# Reading mutations in a minibinder against prophage pi2 protein 40

The target, prophage pi2 protein 40: MEKTLTIDGKQITFKSTGGTARRYRNQFGRDLFADLMKMYPLMELQKEGISTENLDYETLQTIDFSVFENIAWSLAKTADSNIPDPDSWFDSFDEFPIMDIFPELQELIEKSLQTKKK

The starting binder, 93 residues long: SPFYEFIKFLILMLIEAIKEAPDEEVEEEVTKEEVEEALKEVIKEIKKKIKSKKEQEELIELLKEAEEVVGDNESRRLMFFNFLRNLKEILRQ

Predicted complex (target, then binder):
């Protein structure tokens, strides 16, 4: 399942496969599911339309936004094996509004899982 | 509920990740008994945290499906065990 988004005026393609968790671990040395579980409070607020500007300071201190960015890179690398390492790739953007982007990527992953269950 | 949908999403991703995992030797060995105990603890926490009985039963069924996909594979068993421990932590928050 693929999706193309316009980010910072660039068209970026993302692809979800069953290998996403392995790619994440190989690249970042972290467990994808453990990282996602830590991000539940933020994901819930996104679905309610609440901006991170409205979060209290203690909540913001627990959030690791790099988890969402790392997932975005993993999906983009799956679609285009020519993109560079995460640091170089993110440096190529002037703006990468991850909080607006991630809900679209979550939907992509969810649709990919639904298709496989058919 | 949003929490239920999130947990369901994670379990579905785990099942696919287990199926796609290559057969590898693991540094940490986890027994089938340890996984069963971890699963029991997660089910207990699901029943405490998730108010809807239908949602509880759906999550429990998915976890049992994941257990069946694990089978006797040591690498898959470790993946599932680590997932269960992390999920327990979230459910207890």
């Amino acid at each position: 399942m693929e999706k193309t988004l316009t980010i910072d005026g660039k068209q970026i393609t993302f692809k979800s496969t069953g290998g996403t968790a392995r790619r994440y671990r190989n690249q970042f040395g972290r467990d994808l599911f453990a990282d996602l579980m830590k991000m539940y409070p933020l994901m819930e607020l996104q679905k309610e339309g609440i901006s991170t500007e409205n979060l209290d300071y203690e909540t913001l201190q627990t959030i690791d936004f790099s988890v969402f960015e790392n997932i975005a890179w993993s999906l983009a690398k799956t679609a285009d094996s020519n993109i560079p390492d995460p640091d170089s790739w993110f440096d190529s953007f002037d703006e990468f509004p991850i909080m607006d982007i991630f809900p679209e990527l979550q939907e992509l992953i969810e649709k990919s899982l639904q298709t496989k269950k058919k | 509920s949003p929490f239920y949908e999130f947990i369901k999403f994670l379990i579905l991703m785990l099942i696919e990740a287990i199926k796609e995992a290559p057969d590898e030797e693991v540094e940490e060995e986890v027994t089938k008994e340890e996984v069963e105990e971890a699963l029991k603890e997660v089910i207990k926490e699901i029943k405490k945290k998730i108010k809807s009985k239908k949602e509880q039963e759906e999550l429990i069924e998915l976890l049992k499906e994941a257990e069946e996909v694990v089978g006797d594979n040591e690498s898959r068993r470790l993946m599932f065990f680590n997932f269960l421990r992390n999920l327990k932590e979230i459910l207890r928050q």

The site is mostly helical. Target F33, L36, M37, Y40, M43, I109 and L113 form a hydrophobic surface, bordered by a loop around G18 and charged residues such as R22 and K116. The binder meets it with helices 1 and 4.

All structures are computed, and every change in binding reflects a model's rating of the predicted interface, not a measurement. Residues below belong to the binder unless labelled as the target's.

## Trial 1

I90, on helix 4, touches target M37. What does I90F do?

Prediction: Binding strengthens greatly, and this becomes the running best. F90 keeps target M37 and adds Y40, while F6 gains target L36. The larger ring probably fills space that isoleucine leaves open.

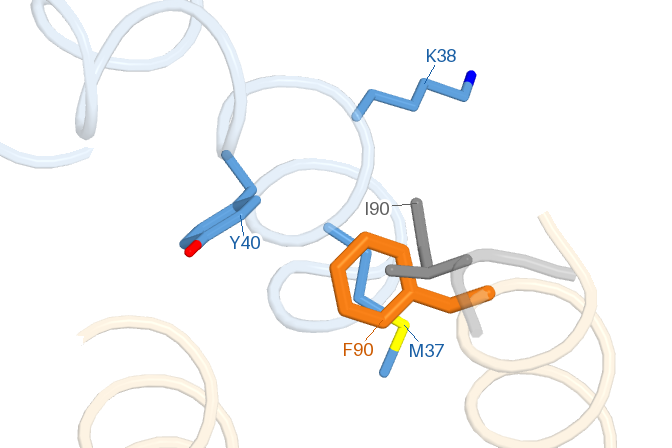
I90F beside target M37 and Y40, with the old side chain gray, the new one orange and target residues blue. Here and below, any dashes link polar atoms that lie close in one sampled model; the description keeps to bonds found in a majority of the models.

## Trial 2

L12, on helix 1, rests against target L113. How does L12E fare?

Prediction: Binding stays about the same, so the mutation is dropped. E12 contacts target K117 instead, and E20 gains a salt bridge to target K116, perhaps offsetting the lost hydrophobic contact.

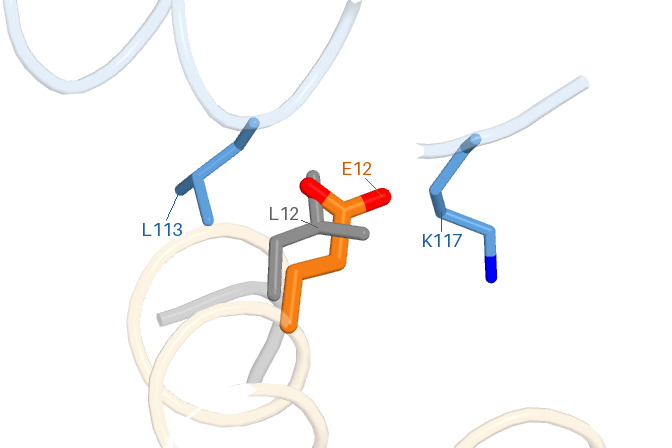
L12E with target L113 and K117.

## Trial 3

M13 contacts target L32, F33, L36 and I109, and L87 meets target M37. What follows from M13V with L87V?

Prediction: Binding weakens sharply. The binder cannot be placed reliably, so new contacts are unknown. Valine is shorter and less suited to helices, which could matter at either position.

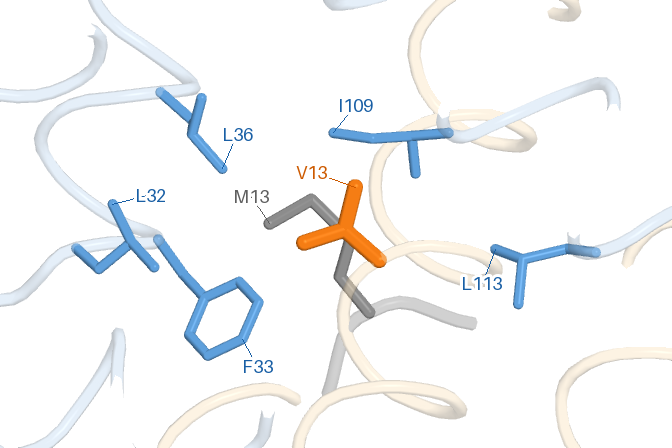
M13V among target L32, F33, L36 and I109.

## Trial 4

A17 touches target F33, while F90 spans target M37 and Y40. What do A17Y and F90S do together?

Prediction: The pair greatly weakens binding and leaves no dependable structure. Serine gives up the ring gained in trial 1, and tyrosine may crowd its neighbours, but their effects cannot be separated.

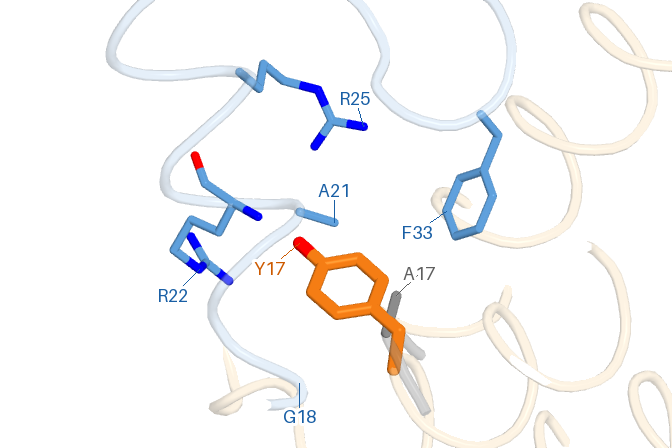
A17Y near target A21, R22 and F33.

## Trial 5

F6, on helix 1, nestles among target L36, M37, Y40 and M43. What is the effect of F6M?

Prediction: This mutation alone weakens binding severely. The binder's placement is uncertain, but the patch seems to need a broad, rigid ring that flexible methionine cannot mimic.

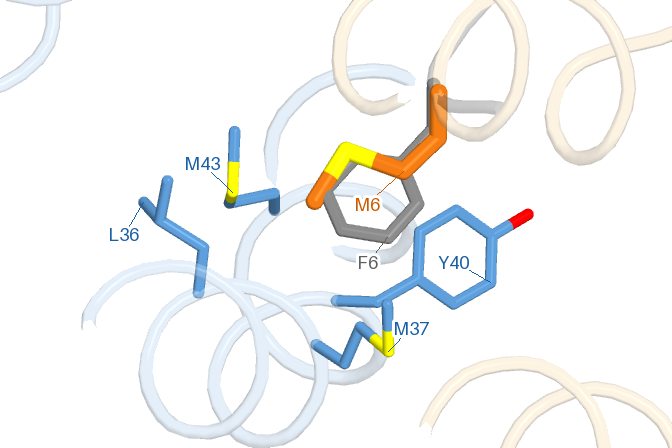
F6M with target L36, M37, Y40 and M43.

## Trial 6

F9 lies against target I109, E110 and L113, and F83 against target F33 and M37. How does F9A with F83W compare?

Prediction: Binding is much weaker. A9 only grazes target L113, and W83 keeps target F33 but loses M37. Thinner packing at either position could be responsible.

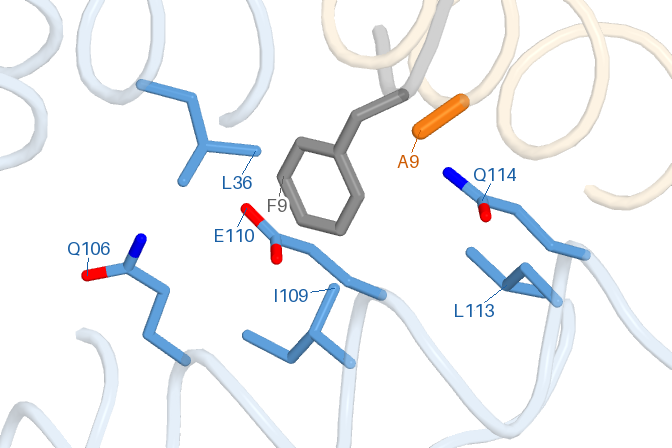
F9A facing target I109, E110 and L113.

## Trial 7

F6 contacts target L36, M37, Y40 and M43, and L87 also touches target M37. What happens with F6I and L87Y?

Prediction: Binding falls steeply, with no trustworthy arrangement to inspect. Losing the F6 ring is a plausible cause, given trial 5, though the bulky tyrosine may contribute.

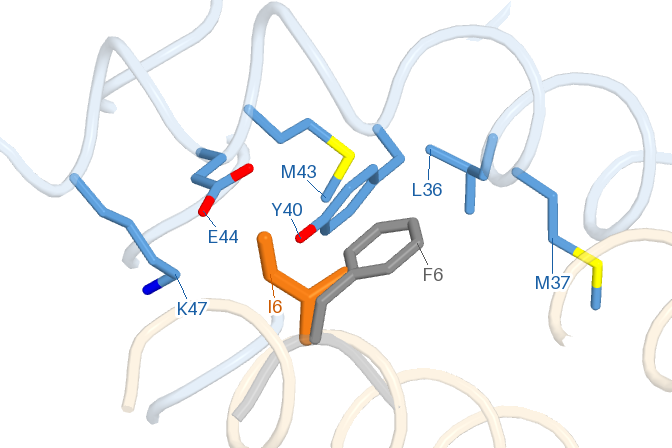
F6I beside target L36, M37, Y40 and M43.

## Trial 8

P2 brushes target Y40, and F9 meets target I109, E110 and L113. What do P2N and F9M bring?

Prediction: Binding strengthens, and both mutations join the running best. N2 lightly contacts target Y40, E44 and K47, while M9 keeps target I109 and E110. Methionine may fit more easily here, or asparagine may suit its polar surroundings.

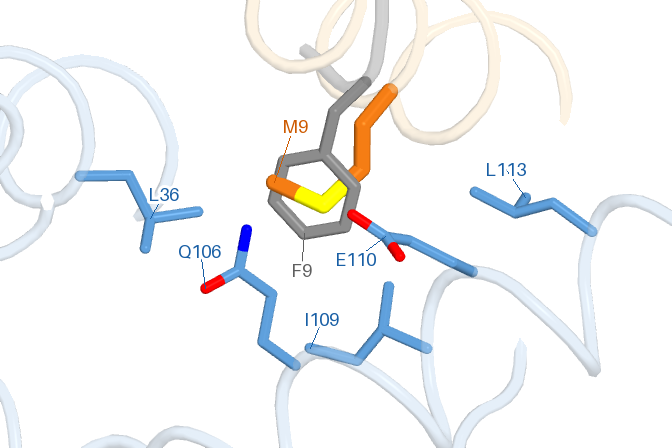
F9M with target I109, E110 and L113.

## Trial 9

L12 touches target L113, and M13 now reaches target F33, L36, I109 and L113. How do L12V and M13F fare?

Prediction: They weaken binding greatly. V12 retains target L113, while F13 gains target T20 and L32 but loses L36 and L113. The ring may fit poorly, or valine may unsettle the helix.

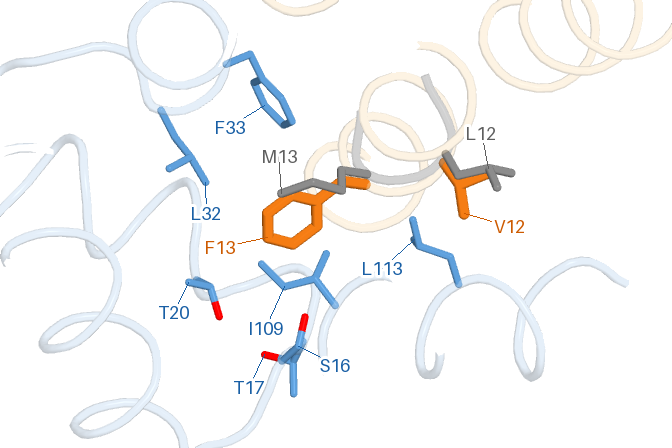
M13F and L12V near target T20, L32, F33 and L113.

## Trial 10

L12 sits against target L113, and A17 against target F33. What results from L12E with A17T?

Prediction: Binding is stronger, and both are carried forward. E12 still touches target L113, while T17 meets target A21. L12E changed little in trial 2, which hints at threonine as the cause, though the background differed.

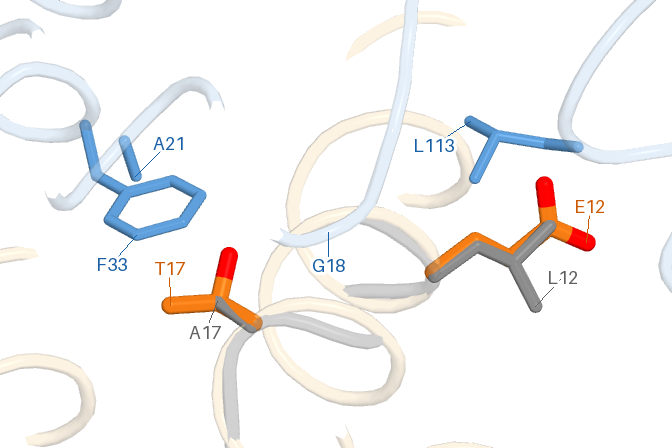
A17T and L12E with target A21, F33 and L113.

## Trial 11

E20 hydrogen-bonds to the backbone of target G18 and G19, and F90 contacts target M37 and Y40. What do E20D and F90L do?

Prediction: Binding weakens. D20 touches target G18 without the hydrogen bonds, and L90 loses target Y40. Both replacements appear to lack reach.

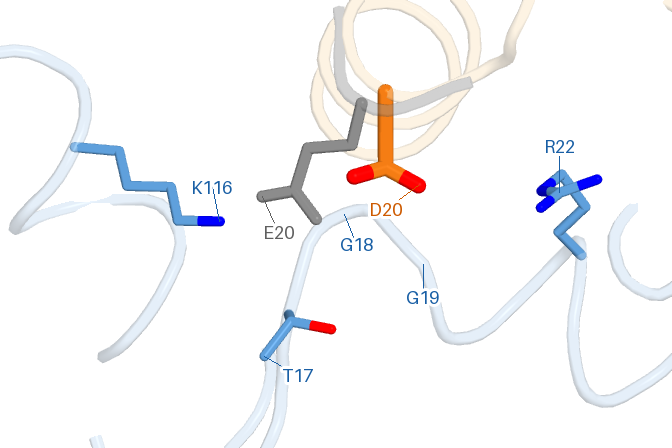
E20D beside target G18 and G19.

## Trial 12

E16 skims target G18, L113 and K116, while E20 hydrogen-bonds to the target loop. How does E16Y with E20L compare?

Prediction: Binding is far weaker. Y16 lies against target T17, G18 and K116, and L20 against target G18. Leucine's side chain cannot hydrogen-bond, a likely cost, and removing both negative charges near target K116 may add to it.

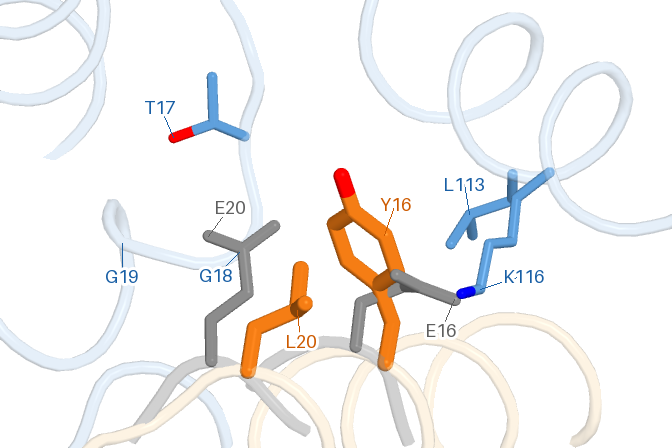
E16Y and E20L with target T17, G18, G19 and K116.

## Trial 13

L14 leans on target F33, and F90 on target M37 and Y40. What follows from L14T and F90L?

Prediction: Binding drops sharply. T14 scarcely reaches target F33, and L90 again loses target Y40. The drop exceeds that of trial 11, which shares F90L, suggesting that leucine matters at position 14.

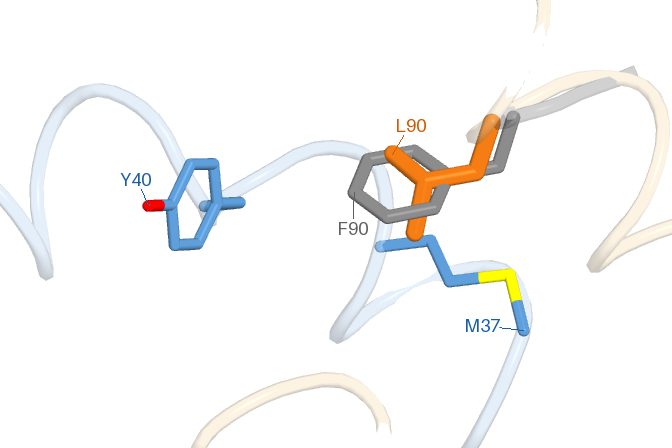
F90L beside target M37 and Y40.

## Trial 14

M9 contacts target I109 and E110, and L10 contacts target L36 and M37. What happens with M9A and L10M?

Prediction: The pair weakens binding severely. M10 keeps the same partners, but A9 loses target I109. Elsewhere, F6, M13 and N86 lose target M43, L36 and M37, respectively. As in trial 6, alanine may be too small, though neither trial isolates it.

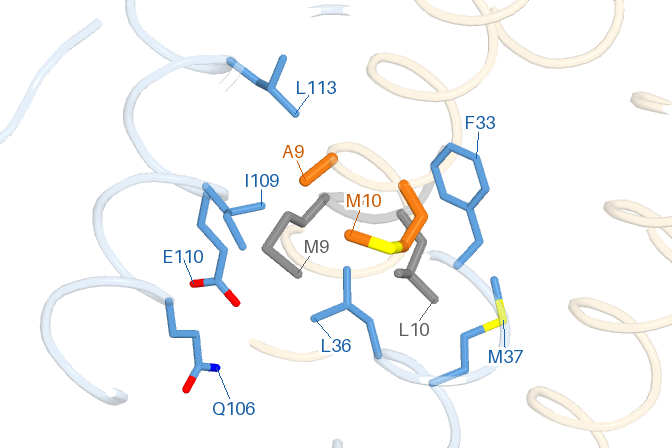
L10M and M9A with target L36, M37, I109 and E110.

## Trial 15

E12 touches target L113. What does E12D do?

Prediction: Binding is essentially unchanged, and the running best keeps E12. D12 holds target L113 and forms a salt bridge to target K117, while E24 forms one to target R22. M9 loses target I109. These changes may cancel, or exposed salt bridges may add little.

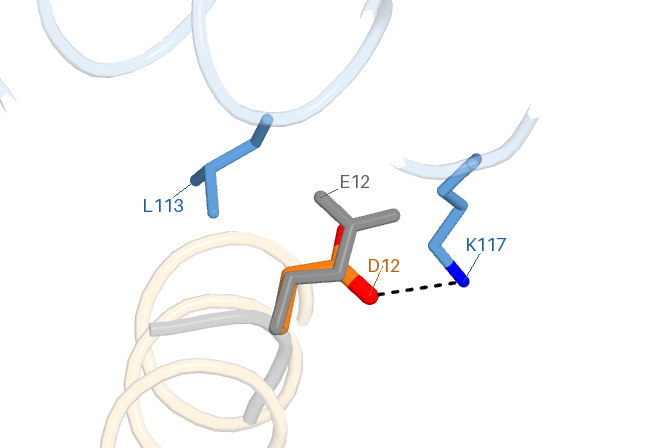
E12D near target L113 and K117.

## Trial 16

E12 meets target L113, and M13 meets target F33, L36, I109 and L113. How do E12L and M13L fare?

Prediction: They weaken binding. L12 adds target K117, but L13 loses target L36 and I109. Since leucine and glutamate performed alike at position 12 in trial 2, the shorter reach at 13 is the likelier cause.

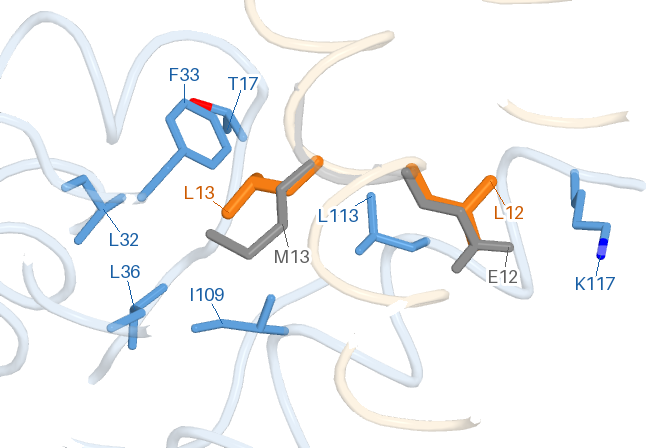
M13L and E12L among target F33, L36, I109, L113 and K117.

## Trial 17

L87, on helix 4, rests on target M37. What is the effect of L87M?

Prediction: Binding holds about steady, so L87 stays. M87 touches the same target residue, and E24 gains a salt bridge to target R22. Either hydrophobic side chain seems adequate.

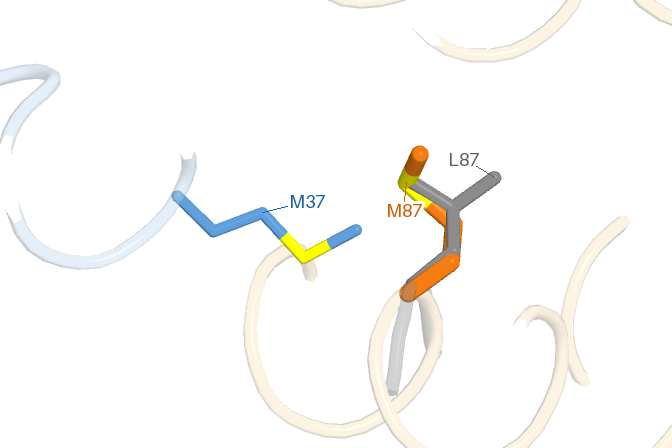
L87M beside target M37.

## Trial 18

F6 contacts target L36, M37, Y40 and M43, and E20 hydrogen-bonds to target G18 and G19. What do F6I and E20Q do?

Prediction: Binding weakens greatly. I6 keeps only target Y40, and F3 loses its backbone hydrogen bond to that residue. Q20 still touches target G18 but hydrogen-bonds only to G19. The missing ring probably matters, as in trial 5, though E20Q may share the cost.

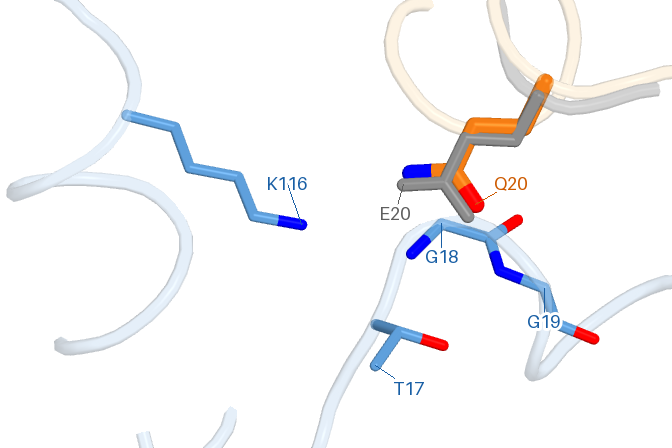
E20Q with target G18 and G19.

## The resulting design

The overall best comes from trial 10. It carries P2N, F9M, L12E, A17T and I90F, and is predicted to bind far more strongly than the start.

Its sequence: SNFYEFIKMLIEMLIETIKEAPDEEVEEEVTKEEVEEALKEVIKEIKKKIKSKKEQEELIELLKEAEEVVGDNESRRLMFFNFLRNLKEFLRQ

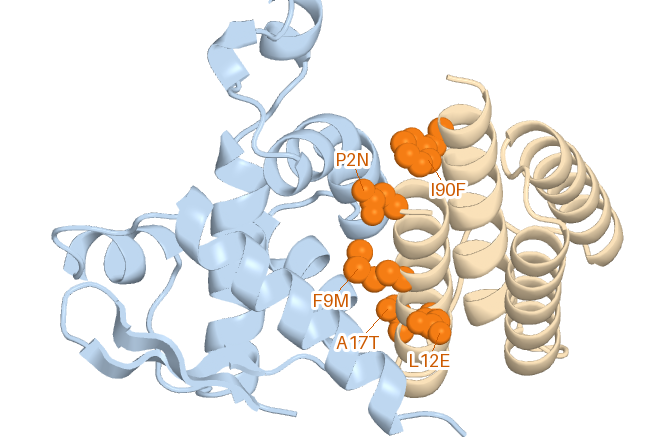
The final complex, with the target pale blue, the binder pale orange and side chains that differ from the start as orange spheres.

## What this target wants

The predictions favor phenylalanine at binder positions 6 and 90, both against target M37 and Y40. Single mutations support these choices.

Paired mutations give less certain preferences: methionine at 9 and 13 to reach target I109, leucine at 14 against target F33, threonine at 17 beside target A21, and glutamate at 20 to hydrogen-bond with the target loop. Position 12 accepts leucine or an acidic residue, and 87 accepts leucine or methionine.

The predictions argue against removing either ring, shrinking 9 to alanine, putting a branched or aromatic side chain at 13, and making 20 shorter or uncharged. Variants with extra salt bridges at the rim show no clear gain in predicted binding from them.